Tuning a nanobody against a DjlA N-terminal domain-containing protein

The starting design was a 119-residue nanobody (VHH): QVQLQESGGGLVQAGGSLRLSCAASGYGVRGRAMAWYRQAPGKEREFVAAIPRSGRPFYADSVKGRFTISRDNAKNTVYLQMNSLKPEDTAVYYCAAVPVSGDRFNFYWGQGTQVTVSS

Its target was a co-chaperone DjlA N-terminal domain-containing protein: MSNELLNKAVSTCFAKIARVDGSIGKEEIDIMNSSDFLKKYKNGNIESIDTSNFFNKIQGEFGSVMKEKLDDEEKKEFIYELVSLIKADNKVHDHEFFLLGHIANSIGFSPTRVAEIINEKGLDSSKTTGWFSWLFG

The predicted pose of the binder on its target:
Amino acid sequence: MSNELLNKAVSTCFAKIARVDGSIGKEEIDIMNSSDFLKKYKNGNIESIDTSNFFNKIQGEFGSVMKEKLDDEEKKEFIYELVSLIKADNKVHDHEFFLLGHIANSIGFSPTRVAEIINEKGLDSSKTTGWFSWLFG
Amino acid sequence: QVQLQESGGGLVQAGGSLRLSCAASGYGVRGRAMAWYRQAPGKEREFVAAIPRSGRPFYADSVKGRFTISRDNAKNTVYLQMNSLKPEDTAVYYCAAVPVSGDRFNFYWGQGTQVTVSS
């Protein structure tokens, strides 16, 4: 049995994060093309992935399949790769952190665990102070 | 049961203003993070504004300087003041609550209110 739904869920999360400012930049494309993690799940051209209804899908079938089918190390790697994508252009957007929070919640990661991963990646927290207060209280 | 109810949407001409309200029940807005999102026809739901538990509100770049989020604890209500409205602001606007209880995210959404900006 193929993991078509899992592949679609993972790929759609990457596409959604990469498009937060309306288009996918070259740095995001290069990161996604060089990601051993994403290659395992990638199916087709990531630039053509339909990200419509993302919030409904991430709260439903996408979140469920990723939570069930990814083991703990794969979940951590998934979040690491998304954070790497957010860091790619040295722009830290509040929208990317809102998206990351939704994705992390869907796979059962706590606010504390997400904050640890973000800190390990060295993201500039000055622009995310409001988001961290929003997310972690 | 937590419920969020948006109101104040409607039809307005470009350049006009509207104030959206989000009344909460079964949930206190005091000291809790609240946000507004919007969804235009055929588009994905996008972030508009957030008022954090503490600290200053923050906004999507597309609305910064035009929109203001605020909180009235006595009325258990969060507002979105929208000025200098543009046709591209046309969308269903959703109120969201994202309280963290223990070490868990909790996400609550309202039903939405339609805003239509005519040119």
């Amino acid at each position: 049995m193929s993991n078509e739904l899992l592949n679609k869920a993972v790929s759609t999360c990457f596409a959604k994060i990469a498009r937060v400012d309306g288009s996918i930049g070259k740095e995001e494309i290069d990161i996604m093309n060089s990601s051993d993690f994403l290659k395992k799940y990638k199916n087709g051209n990531i630039e053509s992935i339909d990200t419509s209804n993302f919030f409904n899908k991430i709260q439903g079938e996408f979140g469920s399949v990723m939570k069930e089918k990814l083991d703990d190390e794969e979940k951590k790697e998934f979040i690491y790769e998304l954070v790497s994508l957010i860091k790619a252009d040295n722009k830290v957007h509040d929208h990317e952190f809102f998206l990351l929070g939704h994705i992390a919640n869907s796979i059962g990661f706590s606010p504390t665990r997400v904050a640890e991963i973000i800190n390990e990646k060295g993201l500039d927290s000055s622009k995310t102070t409001g988001w961290f207060s929003w997310l972690f209280g | 049961q937590v419920q969020l109810q948006e109101s104040g949407g409607g039809l307005v001409q470009a350049g006009g203003s509207l104030r959206l309200s989000c009344a909460a029940s079964g949930y206190g807005v005091r000291g809790r993070a609240m946000a507004w999102y919007r969804q235009a026809p055929g588009k994905e739901r996008e972030f508009v504004a957030a008022i954090p538990r503490s600290g200053r509100p923050f906004y999507a770049d597309s609305v910064k300087g035009r929109f203001t989020i605020s909180r009235d604890n006595a009325k258990n209500t969060v507002y979105l003041q929208m000025n200098s409205l543009k046709p591209e602001d046309t969308a269903v606007y959703y109120c969201a609550a994202v309280p963290v209880s223990g070490d868990r995210f909790n996400f609550y959404w309202g039903q939405g209110t339609q805003v239509t900006v005519s040119s």

All structures and outcomes here were computed from predicted interfaces, not measured. Numbering is sequential along each chain, and every swap is in the binder.

The nanobody lay against a mostly helical surface. CDR3 set Phe105 and Phe107 around target Asn105, while CDR1 and CDR2 met the target's C-terminal stretch. In the framework, Glu44 formed a salt bridge with target Lys16, and Phe47 rested on target His95. Each round was compared with the reference, meaning the best design so far.

1. The first round tried p.Phe58Tyr + p.Val98Trp + p.Asp103Met + p.Phe105His. Phe58 had touched target Asp94 and Trp131, Val98 target Trp134, and Phe105 target Pro111 and Val114, while Asp103 hydrogen-bonded to target Ser110 and Thr112. In this model, the swaps appeared to leave the binder worse at binding. No reliable pose emerged to explain why.

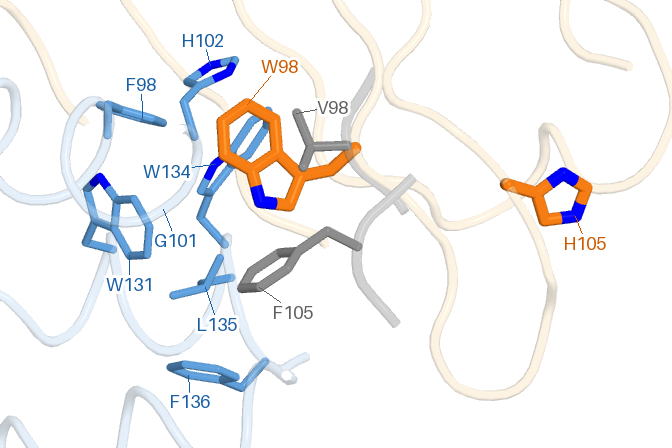
Swaps p.Phe105His + p.Val98Trp overlaid on the reference pose near target Phe98 and Trp134, with old side chains gray, new ones orange and target residues blue. Throughout, dashed lines are the polar contacts of just the one model drawn; a bond that most other predictions lack is treated as absent in the text.

2. Next came p.Ala33Val + p.Ala50Arg + p.Phe58Trp + p.Phe107Val. Ala33 had met target Trp134, Ala50 grazed target Phe98, Phe58 lay on target Trp131, and Phe107 on target His102 and Asn105. Relative to the reference, the predicted interaction was weaker. The pose was uncertain, but a charge beside target Phe98 or the loss of the binder's ring at 107 could have been costly.

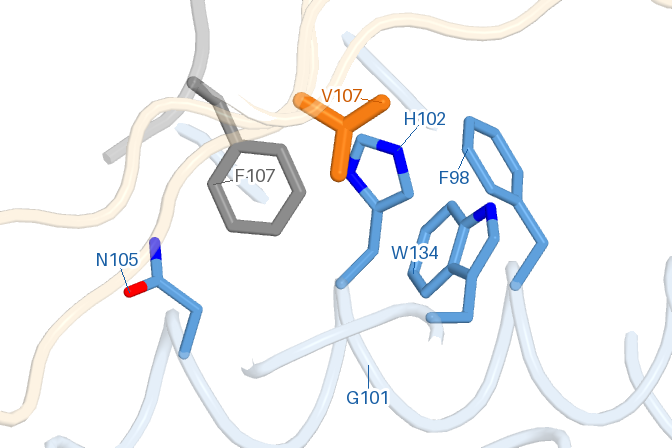
Swap p.Phe107Val near target Phe98, His102 and Asn105.

3. In p.Pro52Asn + p.Asp103Ser + p.Phe105Trp, the proline had brushed target Gly130 and Trp134, while the other two residues engaged the stretch around target Pro111. On a quick pass, the set seemed binding-neutral in the prediction and was not kept. Without a dependable pose, offsetting effects could not be ruled out.

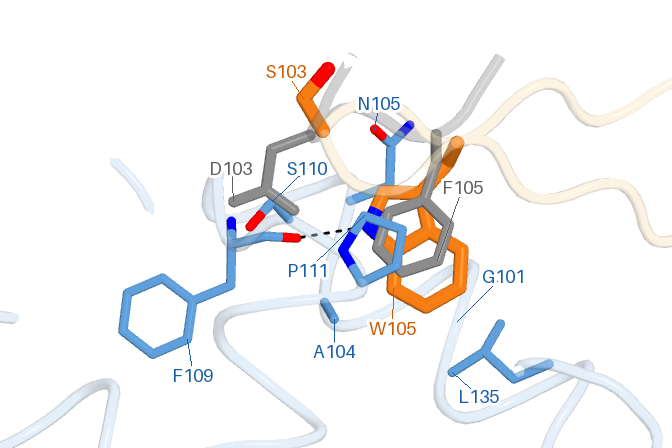
Swaps p.Phe105Trp + p.Asp103Ser near target Asn105, Ser110 and Pro111.

4. The set p.Val98Ile + p.Asp103Ser + p.Phe105Trp repeated two of those swaps and changed the valine beside target Trp134. With these present, the modelled hold loosened, and the pose was unresolved. The difference from round 3 could have come from adding Ile98, omitting Asn52, or both.

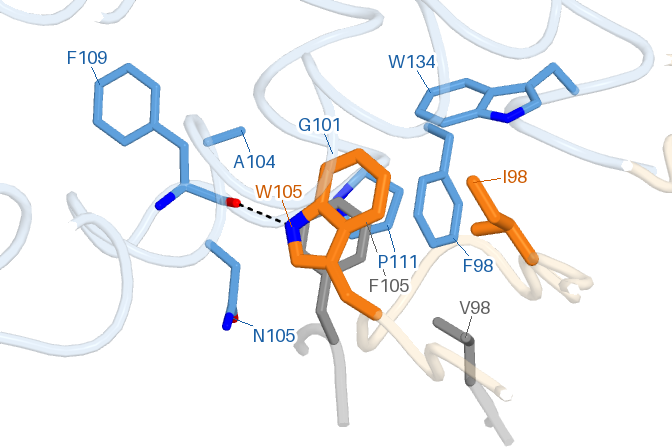
Swaps p.Phe105Trp + p.Val98Ile near target Phe98, Pro111 and Trp134.

5. The pair p.Arg56Ser + p.Phe58Ser shortened two CDR2 side chains. Arg56 had no consistent partner, whereas Phe58 lay against target Asp94, Gly130 and Trp131. The modelled binder appeared better at binding and became the reference. Ser58 hydrogen-bonded to target Asp94, while Ser56 still lacked a partner. A hydroxyl probably suited that carboxylate better than a bulky ring, though neither swap was tested alone.

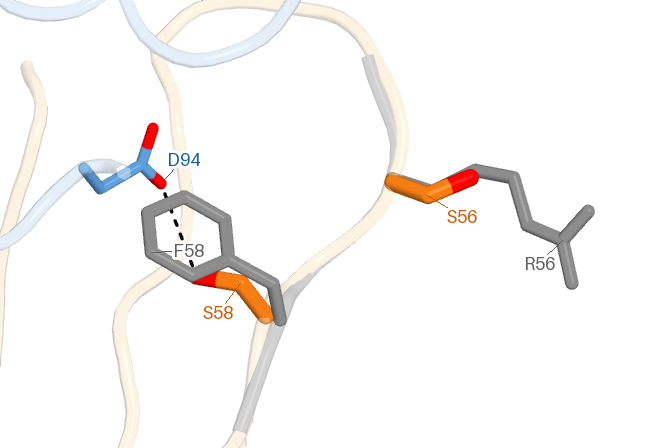
Swaps p.Phe58Ser + p.Arg56Ser near target Asp94, with the old binder overlaid on the new pose.

6. For p.Arg104Asn + p.Phe107Arg, the outgoing arginine had skimmed target Pro111, and the phenylalanine had covered target Phe98, Gly101, His102 and Asn105. Against the reference, the computed interaction was far weaker. No trustworthy pose resulted, but this partly aromatic patch plausibly preferred a ring to a charge, consistent with round 2.

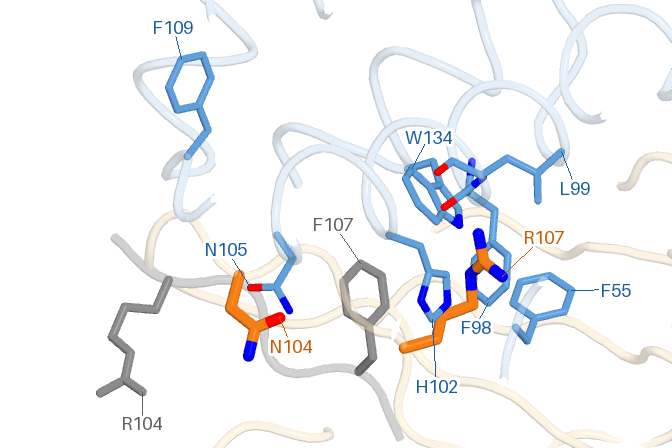
Swaps p.Phe107Arg + p.Arg104Asn overlaid on the reference pose near target Phe98, His102 and Asn105.

7. This round combined p.Pro52Ala + p.Arg53Leu + p.Asp103Asn + p.Phe105Asn. Pro52 had grazed target Ser133, Arg53 bonded to the backbone of target Gly137, Asp103 to target Ser110 and Thr112, and Phe105 leaned on target Pro111 and Val114. At a glance, the set seemed to hurt predicted binding badly. Lost nonpolar bulk at binder position 105 was one suspect, without a firm pose to confirm it.

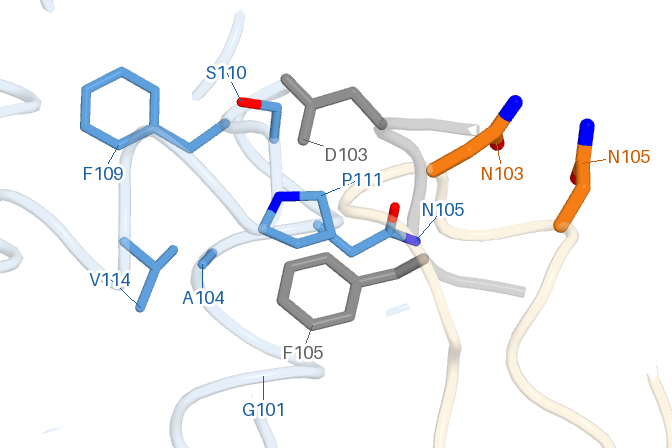
Swaps p.Phe105Asn + p.Asp103Asn overlaid on the reference pose near target Ser110, Pro111 and Val114.

8. The swaps p.Gly31Arg + p.Ser56Asn replaced two residues with no lasting target contact. With both present, the predicted hold loosened. The pose was unreliable, and the earlier contacts offered no explanation.

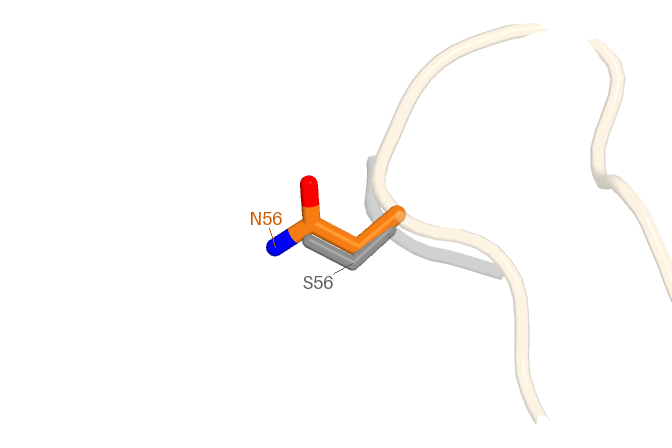
Swap p.Ser56Asn overlaid on the reference pose, with no target residue close enough to draw.

9. A single swap, p.Pro52Asn, replaced the proline that grazed target Ser133. In this model, it left the binder better at binding, and it was carried forward. Asn52 only brushed target Trp134, so contacts hardly explained the gain. Releasing proline's backbone constraint may have helped CDR2 settle.

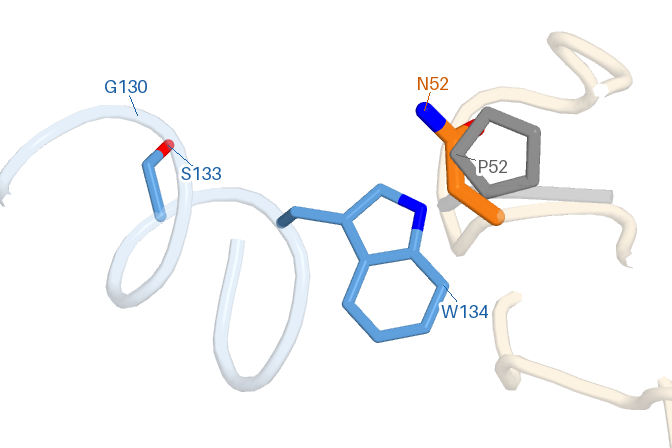
Swap p.Pro52Asn near target Gly130, Ser133 and Trp134.

10. Then came p.Arg32Leu + p.Ala33Val + p.Arg104Tyr. Arg32 had no regular partner, Ala33 touched target Trp134, and Arg104 skimmed target Pro111. The predicted interaction was stronger, making this the reference.

The pose shifted, and Val33 and Ala50 both met target Phe98 and Trp134, while Phe47 also reached target Phe98. Leu32 stayed unengaged, Tyr104 made only glancing contact, and Asp103 lost hydrogen bonds. Fuller hydrophobic cover of the two target rings probably helped, though no swap was isolated.

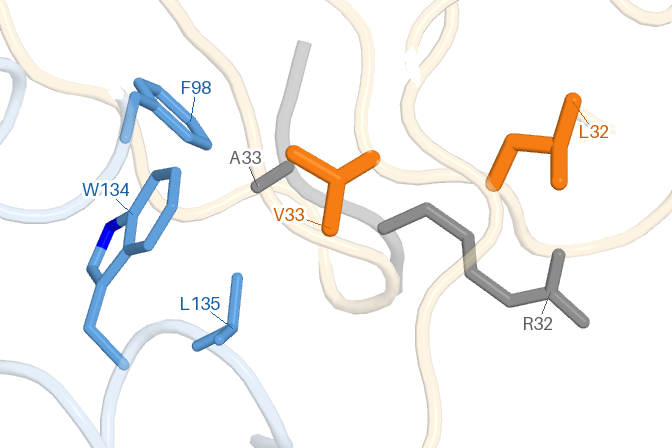
Swaps p.Ala33Val + p.Arg32Leu near target Phe98, Trp134 and Leu135.

11. The swap p.Pro57Ile changed a CDR2 residue at the edge of target Trp134. On a quick pass, it seemed to hurt modelled binding severely, and no dependable pose emerged. So light a contact could hardly account for that, suggesting that the proline supported the loop's shape.

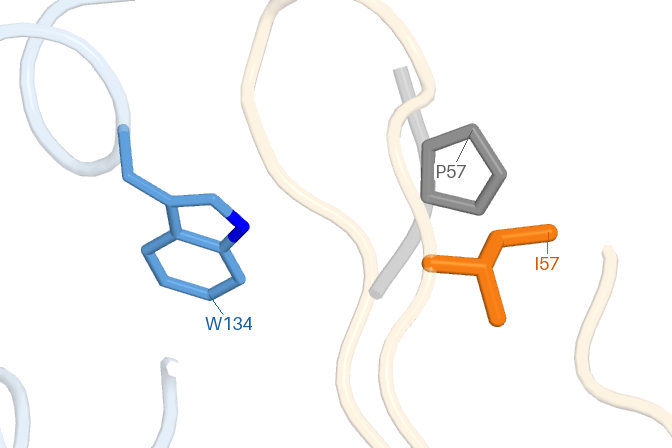
Swap p.Pro57Ile beside target Trp134.

12. With p.Asp103Ser, the outgoing aspartate by now only grazed target Ser110 and Pro111. With serine present, the predicted hold stayed about the same, and the reference stood. Ser103 lightly touched those residues and target Thr112, so the charge appeared dispensable in this pose.

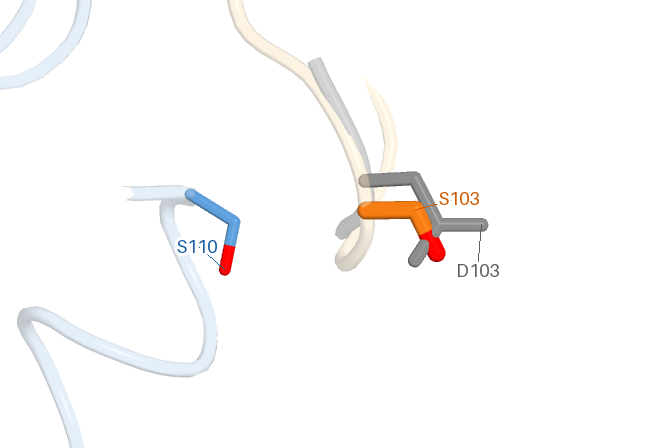
Swap p.Asp103Ser beside target Ser110.

13. The pair p.Val98Gln + p.Gly102Tyr altered CDR3. Val98 had rested on target Phe98, and the Gly102 backbone hydrogen-bonded to target Ser110 and Thr112. In the model, the binder appeared far worse at binding.

Tyr102 kept backbone bonds to target Thr112 and reached target Phe132 and Phe136. However, Gln98 only skimmed target Phe98, and Phe47 and Ala50 lost that ring. A polar amide may have disrupted the hydrophobic cluster, or the tyrosine may have displaced the loop.

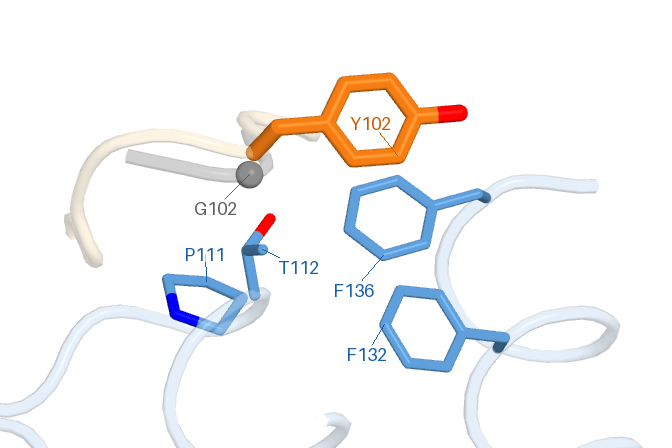
Swap p.Gly102Tyr near target Thr112, Phe132 and Phe136.

14. In p.Pro57Gly + p.Asp103Pro, both old residues had made light contact, Pro57 with target Trp134 and Asp103 with target Ser110 and Pro111. Relative to the reference, the computed interaction was much weaker, with no settled pose. Losing Pro57 echoed round 11, although the new proline could also have strained CDR3.

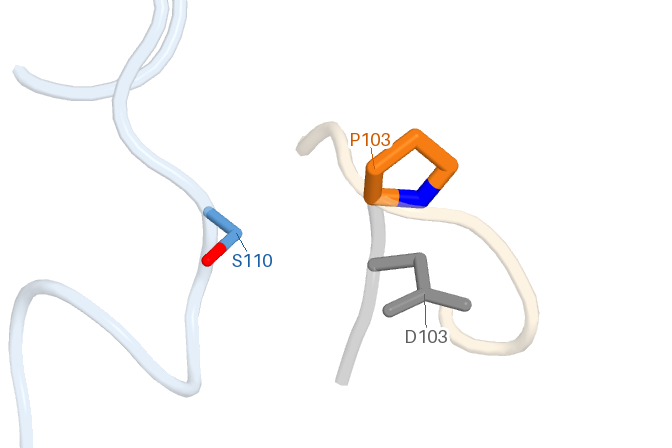
Swap p.Asp103Pro beside target Ser110.

15. Next was p.Asn52Trp + p.Val100Asn + p.Phe105His. Asn52 had hydrogen-bonded to the backbone of target Trp134, Val100 lay on target Leu135 and Phe136, and Phe105 touched target Phe98, His102 and Pro111, among others. The short verdict was a large predicted loss of binding. The pose was uncertain, but more polar side chains at 100 and 105 likely suited their greasy partners poorly, and Trp52 may have crowded CDR2.

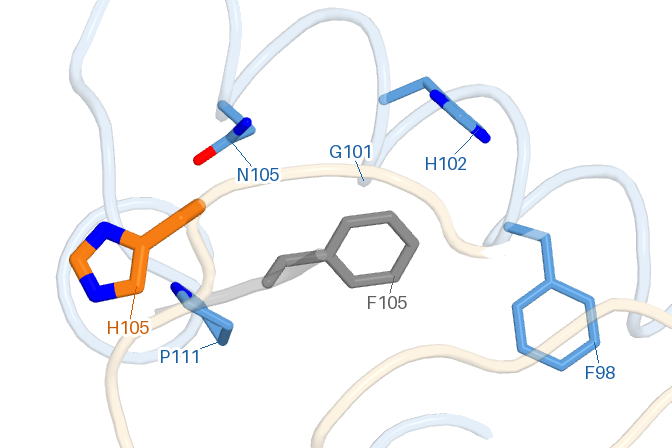
Swap p.Phe105His overlaid on the reference pose near target Phe98, His102 and Pro111.

16. This round combined p.Val98Ile + p.Ser101Thr + p.Gly102Pro + p.Phe105Trp. Val98 had met target Phe98, Ser101 grazed target Pro111 and Phe136, Gly102 bonded to target Ser110 and Thr112, and Phe105 reached from target Phe98 to Pro111. With these swaps present, the modelled hold tightened, and the variant became the reference.

Trp105 spread onto target Ala104, Val114, Trp131 and Leu135 and hydrogen-bonded to the backbone of target Phe109. Pro102 retained backbone bonding to target Thr112 and met target Phe136, while Ile98 and Thr101 kept their predecessors' partners. The broad indole and a stiffer loop plausibly helped, but Trp105 had brought no net gain in rounds 3 and 4, so context probably mattered.

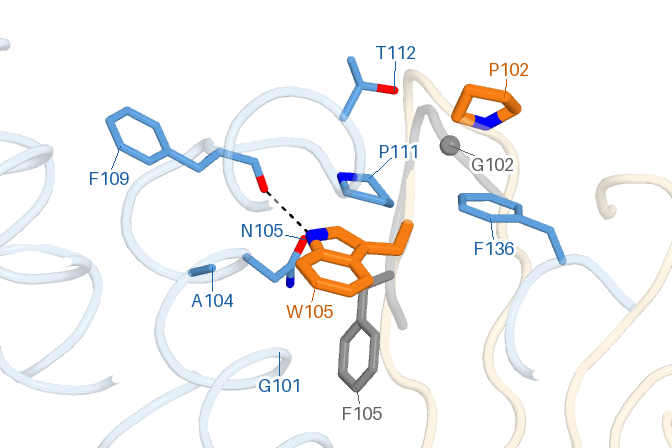
Swaps p.Phe105Trp + p.Gly102Pro near target Ala104, Phe109, Thr112 and Phe136.

17. The pair p.Pro102Ala + p.Trp105Val replaced the proline against target Phe136 and the tryptophan among target Pro111, Val114 and Leu135. In this model, it left the binder far worse at binding. Ala102 kept a backbone bond to target Thr112 but lost target Phe136. Val105 managed only contact with target Pro111 and a backbone bond to target Asn105. The smaller side chains probably left too much nonpolar surface uncovered.

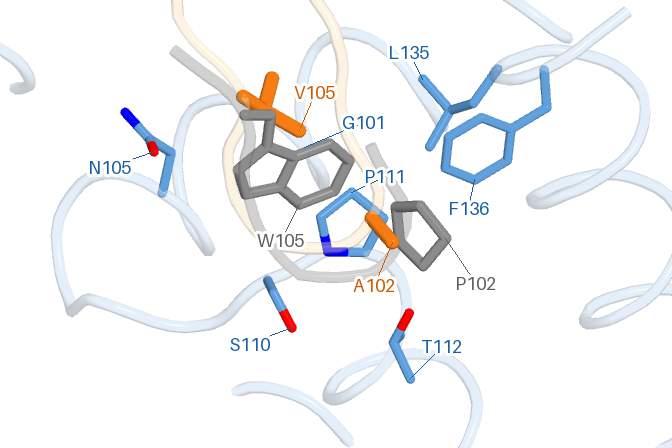
Swaps p.Trp105Val + p.Pro102Ala near target Asn105, Pro111, Thr112 and Phe136.

The best design came from round 16 and also carried the swaps from rounds 5, 9 and 10. It had a confidently modelled interface and was predicted to bind far better than the start.

Final sequence: QVQLQESGGGLVQAGGSLRLSCAASGYGVRGLVMAWYRQAPGKEREFVAAINRSGSPSYADSVKGRFTISRDNAKNTVYLQMNSLKPEDTAVYYCAAIPVTPDYWNFYWGQGTQVTVSS

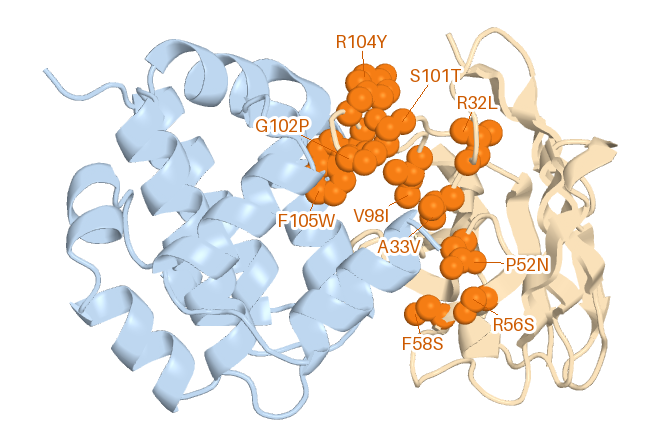
The final complex, with the target pale blue, the binder pale orange and side chains that differ from the start as orange spheres.

Overall, the predictions favored hydrophobic cover for target Phe98 and Trp134, supplied between them by binder Val33, Phe47, Ala50 and Ile98. In CDR3 they favored a large aromatic at 105, a ring at 107 against target His102, and compact nonpolar residues at 100 and 102 beside target Phe136. Polar contacts completed the site, with Glu44 meeting target Lys16, Asn52 the backbone of target Trp134, and Ser58 target Asp94. Binder position 103 tolerated serine.

The predictions went against replacing binder Pro57, and against sets that put polar residues at binder positions 98, 100, 105 or 107 or shrank either of those last two aromatics. Most of these preferences rested on combined swaps, so the clearest single-position lessons were to choose asparagine over proline at 52 and to keep the proline at 57.